# Reading an antibody interface, substitution by substitution

A serine in a loop, just beyond a glutamate-rich helix, is the landmark of this site. The target is a glutaredoxin domain-containing protein from Actinomycetota, and the binder is an antibody Fv. Plausible as they may look, all the structures and binding effects here are predictions, not measurements.

Target: MARDVVLYVEQPGSMEGTQTEEFLREMGVNFTIRNIADGDEKAVAELERLEASTTPVTVAGDEVIVGFDRERLEKLAKS

Starting Fv: VH: QVQLQESGPGLVAPSQSLSITCTVSGFSLTGPFINWVRQPPGKGLEWLGMIDNDGYTAYNSALKSRLSISKDNSKSQVFLKMNSLHTDDTARYYCARQGIFKLGYWGQGTTVTVSS VL: DIVLTQSPASLSASVGETVTITCRASGNIGKYVAWYQQKQGKSPQLLVYYVSQRRDGVPSRFSGSGSGTQYSLKINSLQPDDFGSYYCQHQSDGITFGGGTKLEIK

Backbone model:
Amino acid sequence: MARDVVLYVEQPGSMEGTQTEEFLREMGVNFTIRNIADGDEKAVAELERLEASTTPVTVAGDEVIVGFDRERLEKLAKS
Amino acid sequence: QVQLQESGPGLVAPSQSLSITCTVSGFSLTGPFINWVRQPPGKGLEWLGMIDNDGYTAYNSALKSRLSISKDNSKSQVFLKMNSLHTDDTARYYCARQGIFKLGYWGQGTTVTVSS
Amino acid sequence: DIVLTQSPASLSASVGETVTITCRASGNIGKYVAWYQQKQGKSPQLLVYYVSQRRDGVPSRFSGSGSGTQYSLKINSLQPDDFGSYYCQHQSDGITFGGGTKLEIK
């Protein structure tokens, strides 16, 4: 089952951002990366509307996963 | 419907301890960080400290020895304790929800007066 | 430790004027910069975050800018509802506020 997955990061310099990206690739998830450090004003506004306090943030439909949460990311990959 | 509300003692004597409770609704404390900020009468905002989603705390270095922040996720409550009060600690005390970029939601604040 | 110095400390301006409030940092602070409005007797309210991004519902006459050590909030065409105090803020491991600017409309 395919769904639109977006990974919001602030790179370079985020260990959890790197861990999350690598894990999603390893699990075969198709996703788009949005890097707010690159002046992506739309991604910044999208993140502001989420109830998260930090990056990385993984979004798939209604699912919002903050940080490197292996258990939730694994469930996402298998759905 | 995100709301934060502070509840504190109002009047406290010098050298005593201050305890303030921030009760939150409309969100879970397992996600966002909670910060404490105070404002002395007629003066600016002063950050006191924060507690993150996992319970890690950070404090204003000038006040760190007197501050303790804790929370109870199941009760939707965050606690501020400040020891060894001085009259200079008279202020309005706020809790605020930290988003990625900002303090987006604030309580109305509770006034604490430190006076003998 | 980073210190944020706001200027001016107070300002009087007429409805319809344009004003600029500045926030100078003692070192480079990046993009985690926000601006708050506080009306008398109320809690602070977010206007601008990430240097220049307006919170939803904030009028476009408010704009933020800056980089490095100097940041500004500009208010075009002042309205009566704009009076109050304004604070800049930097966010890193902790939070630092500027000293504030009191804006009086007249």
């Amino acid at each position: 089952m395919a769904r639109d997955v977006v990974l919001y990061v602030e790179q370079p310099g985020s260990m959890e951002g790197t861990q999350t990206e690598e894990f999603l690739r390893e699990m075969g998830v198709n996703f788009t990366i949005r890097n707010i450090a690159d002046g992506d004003e739309k991604a910044v506004a999208e993140l502001e509307r989420l109830e998260a306090s930090t990056t990385p943030v993984t979004v798939a439909g209604d699912e919002v996963i903050v940080g490197f949460d292996r258990e939730r990311l694994e469930k996402l990959a298998k759905s | 419907q995100v709301q934060l509300q502070e509840s504190g003692p109002g009047l406290v004597a010098p050298s005593q301890s201050l305890s303030i409770t921030c009760t939150v609704s409309g969100f879970s404390l397992t996600g966002p960080f909670i910060n404490w900020v105070r404002q002395p009468p007629g003066k600016g905002l002063e950050w006191l400290g924060m507690i993150d989603n996992d319970g890690y705390t950070a404090y204003n270095s000038a006040l760190k020895s007197r501050l303790s922040i804790s929370k109870d996720n199941s009760k939707s409550q965050v606690f501020l304790k400040m020891n060894s009060l001085h009259t200079d600690d008279t202020a309005r005390y706020y809790c605020a929800r930290q988003g990625i970029f900002k303090l987006g939601y604030w309580g109305q604040g509770t006034t604490v007066t430190v006076s003998s | 430790d980073i210190v944020l110095t706001q200027s001016p400390a107070s300002l009087s301006a007429s409805v319809g004027e344009t004003v600029t409030i500045t926030c100078r940092a003692s070192g480079n602070i990046g993009k985690y910069v926000a601006w708050y409005q506080q009306k008398q007797g109320k809690s602070p309210q977010l206007l601008v975050y990430y240097v220049s991004q307006r919170r939803d519902g904030v009028p476009s006459r408010f704009s933020g800018s800056g980089s490095g050590t100097q940041y500004s909030l500009k208010i075009n065409s002042l309205q009566p509802d704009d009076f109050g105090s304004y604070y800049c803020q930097h966010q890193s491991d902790g939070i630092t506020f500027g000293g504030g600017t009191k804006l009086e409309i007249k």

Numbering runs sequentially along each chain. Binder residues carry VH or VL, and unprefixed residues are the target's. The serine is S53, in the E51–T55 loop. The helix presents E41, V44, L47 and E48, while E10 and I36–D40 lie in other loops. Each design is compared with its parent, the best design so far.

## 1. VH G99S, VL Y32F and VL I95F

What these substitutions do, basically, is sharply reduce predicted binding. In the parent, VH G99 (CDR-H3) grazes A52 and S53, VL Y32 (CDR-L1) hydrogen-bonds to E10, and VL I95 (CDR-L3) makes no lasting contact. The variant cannot be placed reliably on the target, and we cannot tell which change is responsible.

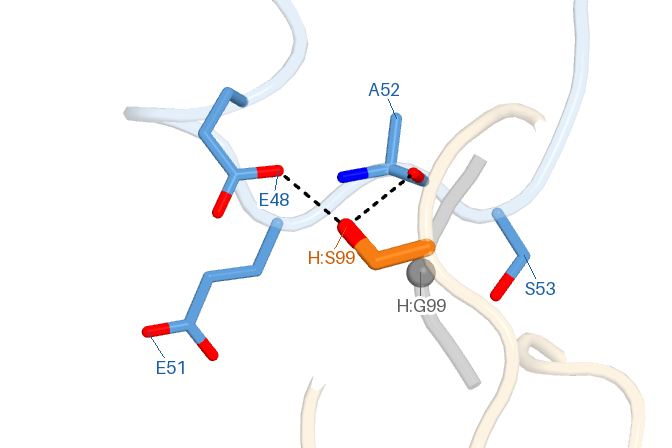
VH G99S near E48, E51, A52 and S53, with the old side chain gray, the new one orange and target residues blue. Throughout, dashed lines are the polar contacts of just the one model drawn; the text goes by what most predictions agree on, which may be fewer bonds.

## 2. VH P32V

The VH P32V variant's predicted binding parallels the parent's. Proline and valine both just brush S53 from CDR-H1, which suggests a peripheral position. The proline stays.

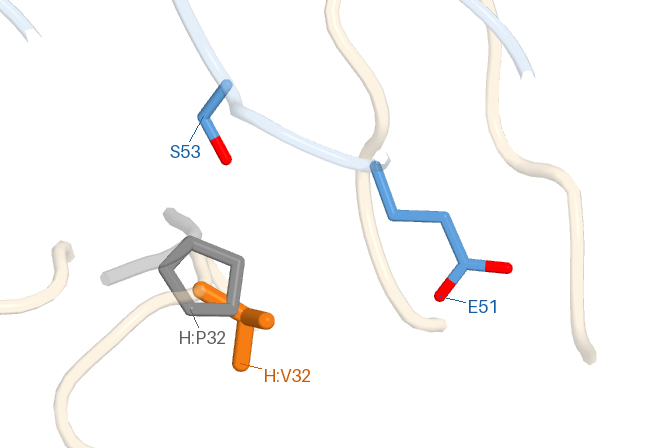
VH P32V beside E51 and S53.

## 3. VH G99S and VH I100V

This pair is worth a look, because it impairs predicted binding. The parent's VH I100 rests against L47, S53 and T54, and its backbone hydrogen-bonds to that of A52. The variant's position on the target is uncertain. VH G99S, shared with design 1, is a suspect, though neither design isolates it.

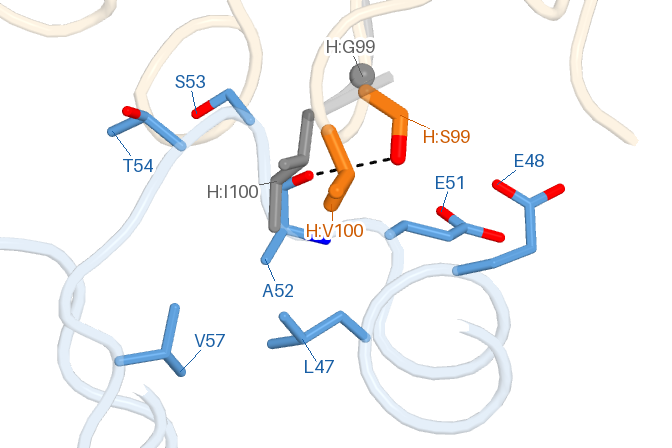
VH G99S and VH I100V near L47 and the E51–T54 stretch.

## 4. VH K102H and VL Q91R

Here's the takeaway for this pair: predicted binding improves greatly. In CDR-H3, histidine trades the lysine's salt bridge with E48 for a hydrogen bond while still lying against that residue. In CDR-L3, where glutamine had no steady contact, arginine just reaches E10. VH F33 also gains contact with T54.

A positive charge plausibly suits this acidic surface, but the modest contact changes do not fully explain so large a gain. Both substitutions enter the parent.

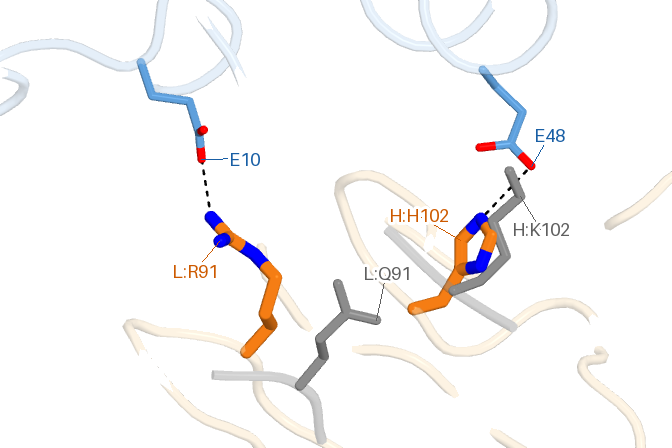
VH K102H and VL Q91R with E48 and E10.

## 5. VH I100D and VL R91S

With VH I100D and VL R91S included, the binder is expected to fall far short of the parent. No dependable complex emerges. The isoleucine had nestled against L47 and A52–T55, where a carboxylate would probably be costly to bury. Serine also removes the positive charge near E10, so either change could matter.

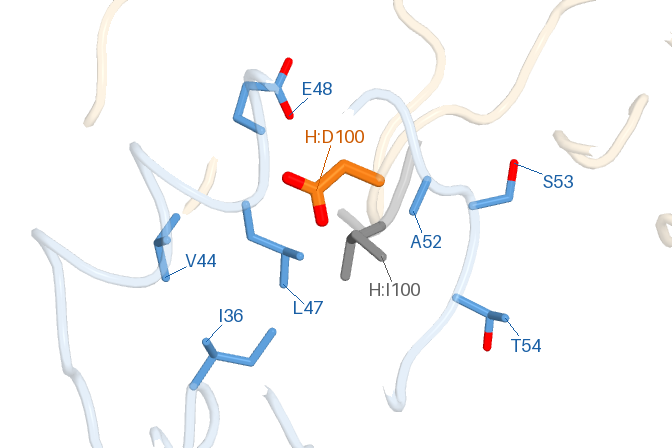
VH I100D, laid onto the parent's pose, among L47, E48, A52, S53 and T54.

## 6. VH F101E

The effect of VH F101E on predicted binding is neutral. The CDR-H3 phenylalanine covers I36 and V44, whereas glutamate finds no steady partner. VH I100 loses T55 and VH H102 no longer lies against E48, while VL Y50 gains a hydrogen bond to the D40 backbone.

That bond may compensate, but the contacts leave the tolerance largely unexplained. The parent keeps phenylalanine.

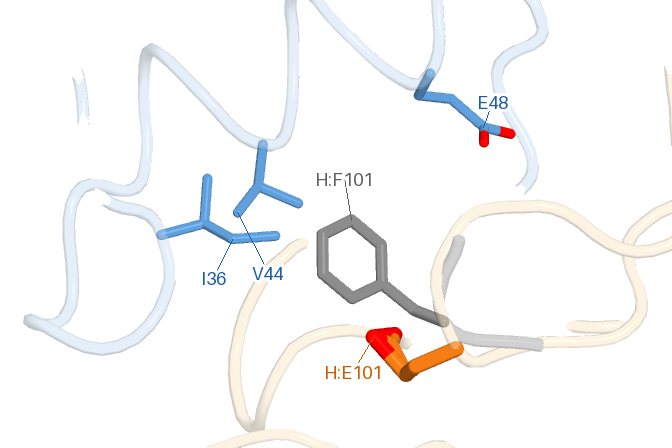
VH F101E near I36, V44 and E48.

## 7. VH Q98N and VH F101W

What this pair does is reduce predicted binding. The shorter asparagine preserves the hydrogen bonds to S53 but no longer fits snugly against it. Tryptophan covers I36 and V44 just as phenylalanine did.

Elsewhere, VH Y105 gains a hydrogen bond to E51, but VH I100 slips from T55 and VL Y32 loses its close fit with E10. The paired changes may unsettle the seating of CDR-H3.

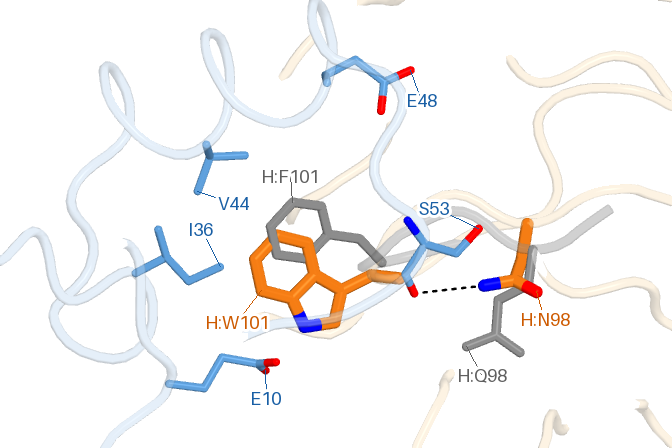
VH Q98N and VH F101W with S53, I36 and V44.

## 8. VH F33Y and VL Y49V

This variant's predicted binding underperforms the parent's. In CDR-H1, tyrosine keeps the phenylalanine's backbone hydrogen bond to S53 and its contact with S53 and T54. The framework residue VL Y49, however, had spanned V44 and E48, and valine only skims V44. Lost coverage of the helix is a reasonable explanation, although the added hydroxyl may contribute.

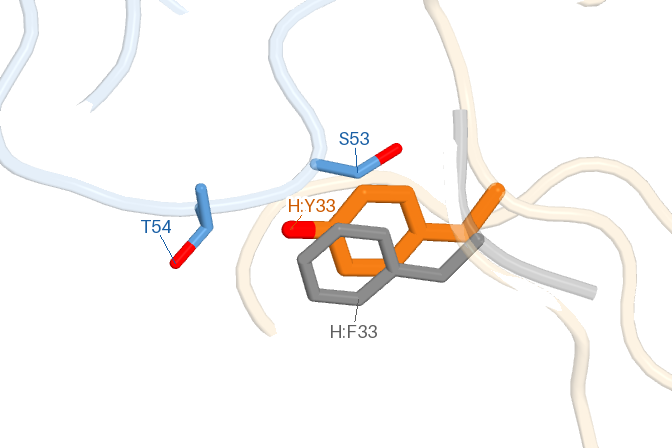
VH F33Y beside S53 and T54.

## 9. VH R97K, VH I100Q and VL Y50V

This trio deserves a look, because it severely impairs predicted binding. Lysine gives up the salt bridge between VH R97 and E51. Glutamine retains L47 and T54 and hydrogen-bonds to the A52 and T54 backbones, but loses contact with S53 and T55.

In CDR-L2, valine keeps V44 but cannot make the tyrosine's hydrogen bond to the I36 backbone, which VL K31 now picks up. The new polar contacts apparently fail to repay these combined losses.

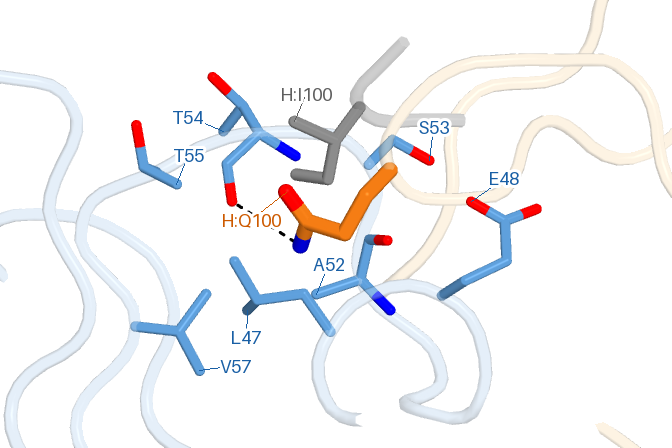
VH I100Q among L47, A52, S53, T54 and T55.

## 10. VL Y32F

The takeaway for VL Y32F alone is that predicted binding improves. Removing the hydroxyl sacrifices a hydrogen bond to E10, yet the ring stays against E10 and now also meets I36 and A37. Nonpolar contact seems worth more here than a hydrogen bond that water could equally supply.

The substitution is carried forward. Notice that it was also in design 1: a combination can hide a helpful change.

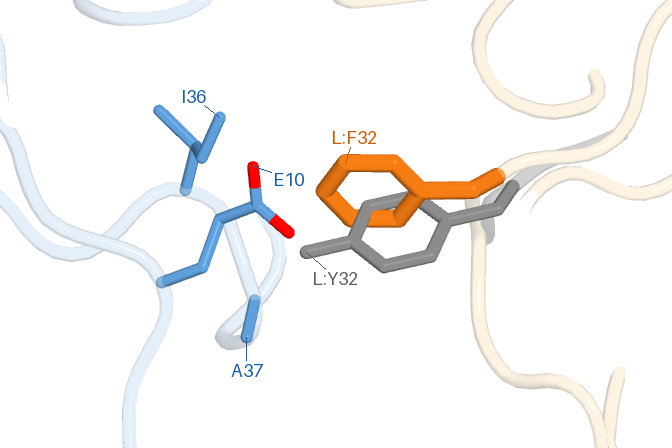
VL Y32F with E10, I36 and A37.

## 11. VL Y50V

As long as VL Y50V is included, the binder is predicted to underperform the parent. The tyrosine now hydrogen-bonds to the I36 and G39 backbones and lies against both residues and V44. Valine retains only V44, and new contacts from VL Q53 to E41 and V44 do not make up the difference. The position appears to need the tyrosine's reach and hydroxyl.

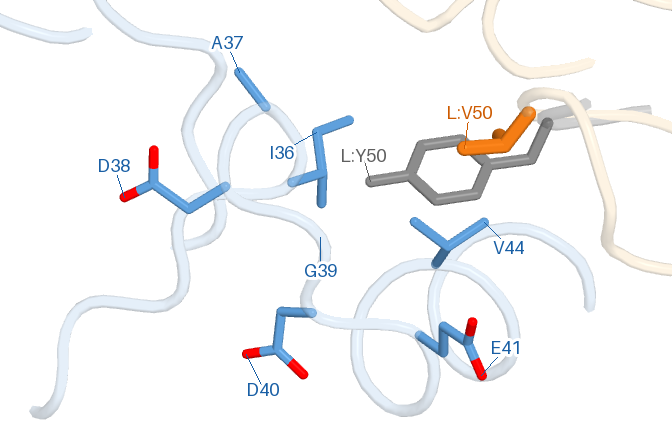
VL Y50V beside the I36–D40 loop, E41 and V44.

## 12. VH F33Y and VL R91I

The predicted effect of this pair on binding is detrimental. In the current parent, VL R91 forms a salt bridge with E10, which isoleucine cannot replace. The tyrosine at VH 33 loses S53 and only grazes T54.

VH I100 also releases T55 and VL Y50 loosens against I36, although VL Q53 gains a hydrogen bond to E41. Both substitutions cost contacts, so both may contribute.

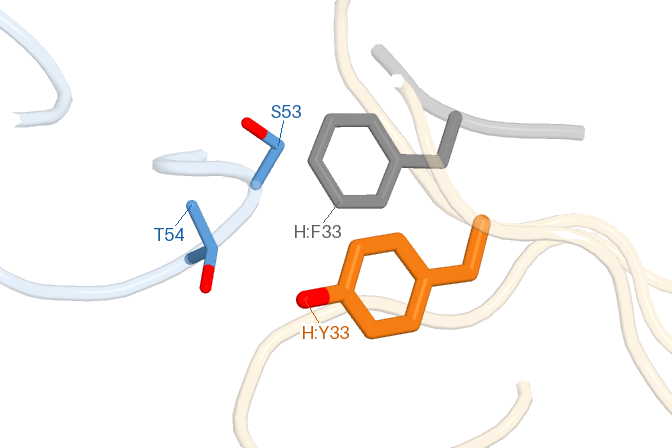
VH F33Y near S53 and T54.

## 13. VL Y50R

What VL Y50R does is cut predicted binding drastically, leaving no trustworthy bound arrangement. Arginine might seem a natural partner for nearby D38, D40 and E41. The tyrosine, however, engages backbone atoms and nonpolar surface at I36, G39 and V44. Together with design 11, this suggests that its shape and hydroxyl matter more than charge.

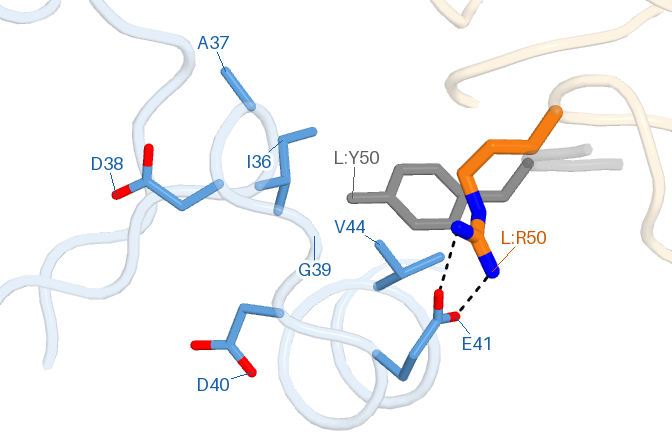
VL Y50R near I36, D38, G39, D40, E41 and V44.

## 14. VH G99M, VH I100V and VL Q53L

This variant's predicted binding outperforms the parent's. Methionine lies against E51, where glycine had only brushed A52 and S53. Valine makes less contact than isoleucine but preserves L47, T54, T55 and the backbone hydrogen bond to A52. In CDR-L2, leucine covers E41 and V44, whereas glutamine scarcely reached E41.

E51 also gains a salt bridge and a hydrogen bond from VH R97, plus a hydrogen bond from VH Y105, while VL Y50 loosens against I36. Fuller enclosure of E51 and coverage of the helix plausibly explain the gain. All three substitutions are kept, with none individually credited.

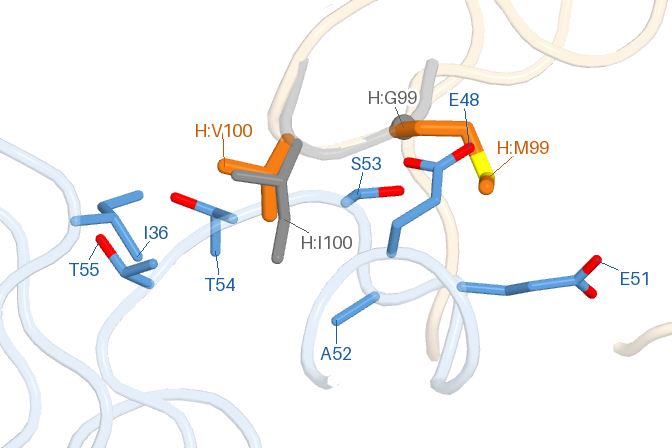
VH G99M and VH I100V with E48 and the E51–T55 loop.

## 15. VH D54G

VH D54G is worth a look, because it doesn't move predicted binding. Neither residue at this CDR-H2 position makes steady contact, so the charge is probably too distant to matter. The aspartate stays.

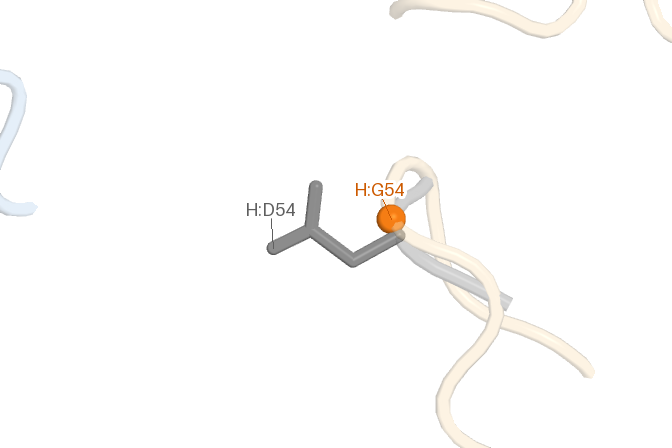
VH D54G, with no target residue close enough to draw.

## 16. VH P32V, VH F33Y and VH M99S

Here's the takeaway for this trio: predicted binding deteriorates. Valine brushes S53 as proline did. Tyrosine gains a hydrogen bond to T54 but abandons S53, and serine gives up the methionine's hold on E51, only skimming E48, A52 and S53.

VH R97 and VH Q98 also lose hydrogen bonds to the E51 and S53 backbones, and VH Q98 loosens against S53. Since VH P32V was neutral earlier, the other two substitutions are the likelier causes.

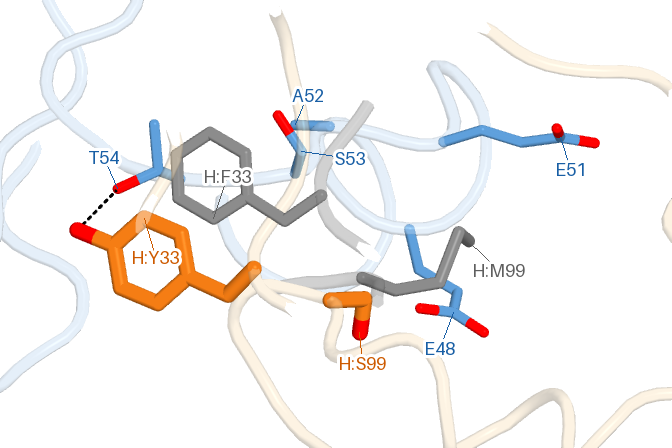
VH F33Y and VH M99S near E48, E51, A52, S53 and T54.

## What this target wants

Design 14 is the best overall, with a confidently modelled interface and far better predicted binding than the start. It carries VH G99M, VH I100V, VH K102H, VL Y32F, VL Q53L and VL Q91R.

Final Fv: VH: QVQLQESGPGLVAPSQSLSITCTVSGFSLTGPFINWVRQPPGKGLEWLGMIDNDGYTAYNSALKSRLSISKDNSKSQVFLKMNSLHTDDTARYYCARQMVFHLGYWGQGTTVTVSS VL: DIVLTQSPASLSASVGETVTITCRASGNIGKFVAWYQQKQGKSPQLLVYYVSLRRDGVPSRFSGSGSGTQYSLKINSLQPDDFGSYYCQHRSDGITFGGGTKLEIK

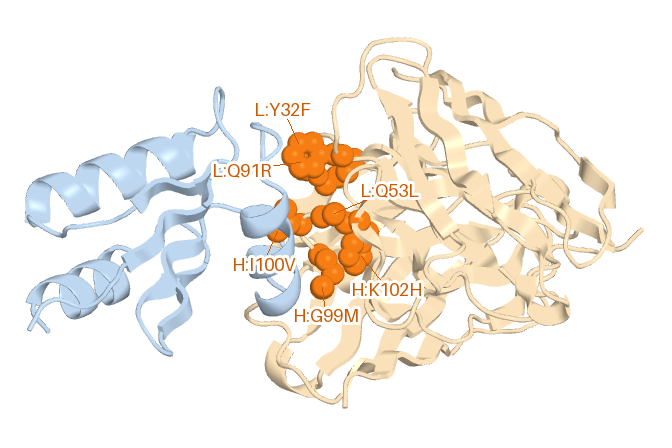
The final complex, with the target pale blue, the binder pale orange and side chains that differ from the start as orange spheres.

Along the E51–T55 loop, the predictions favor VH F33 and VH Q98 holding S53, a branched nonpolar residue at VH 100, and VH R97, VH M99 and VH Y105 surrounding E51. On the helix, they favor VL Y49 and VL L53 over V44, with VH H102 at E48. VH F101 contacts this surface too, yet tolerates glutamate.

At the other loops, they favor phenylalanine at VL 32 against E10 and I36, arginine at VL 91 paired with E10, and tyrosine at VL 50 reaching the I36 and G39 backbones.

The clearest thing to avoid is replacing VL Y50. Serine at VH 99, tyrosine at VH 33, polar residues at VH 100 and removal of VL R91 also accompany weaker predicted binding, though only ever in combinations. Despite the site's acidity, the predictions favor positive charge only where it pairs with a glutamate, and close nonpolar fit and backbone hydrogen bonds elsewhere.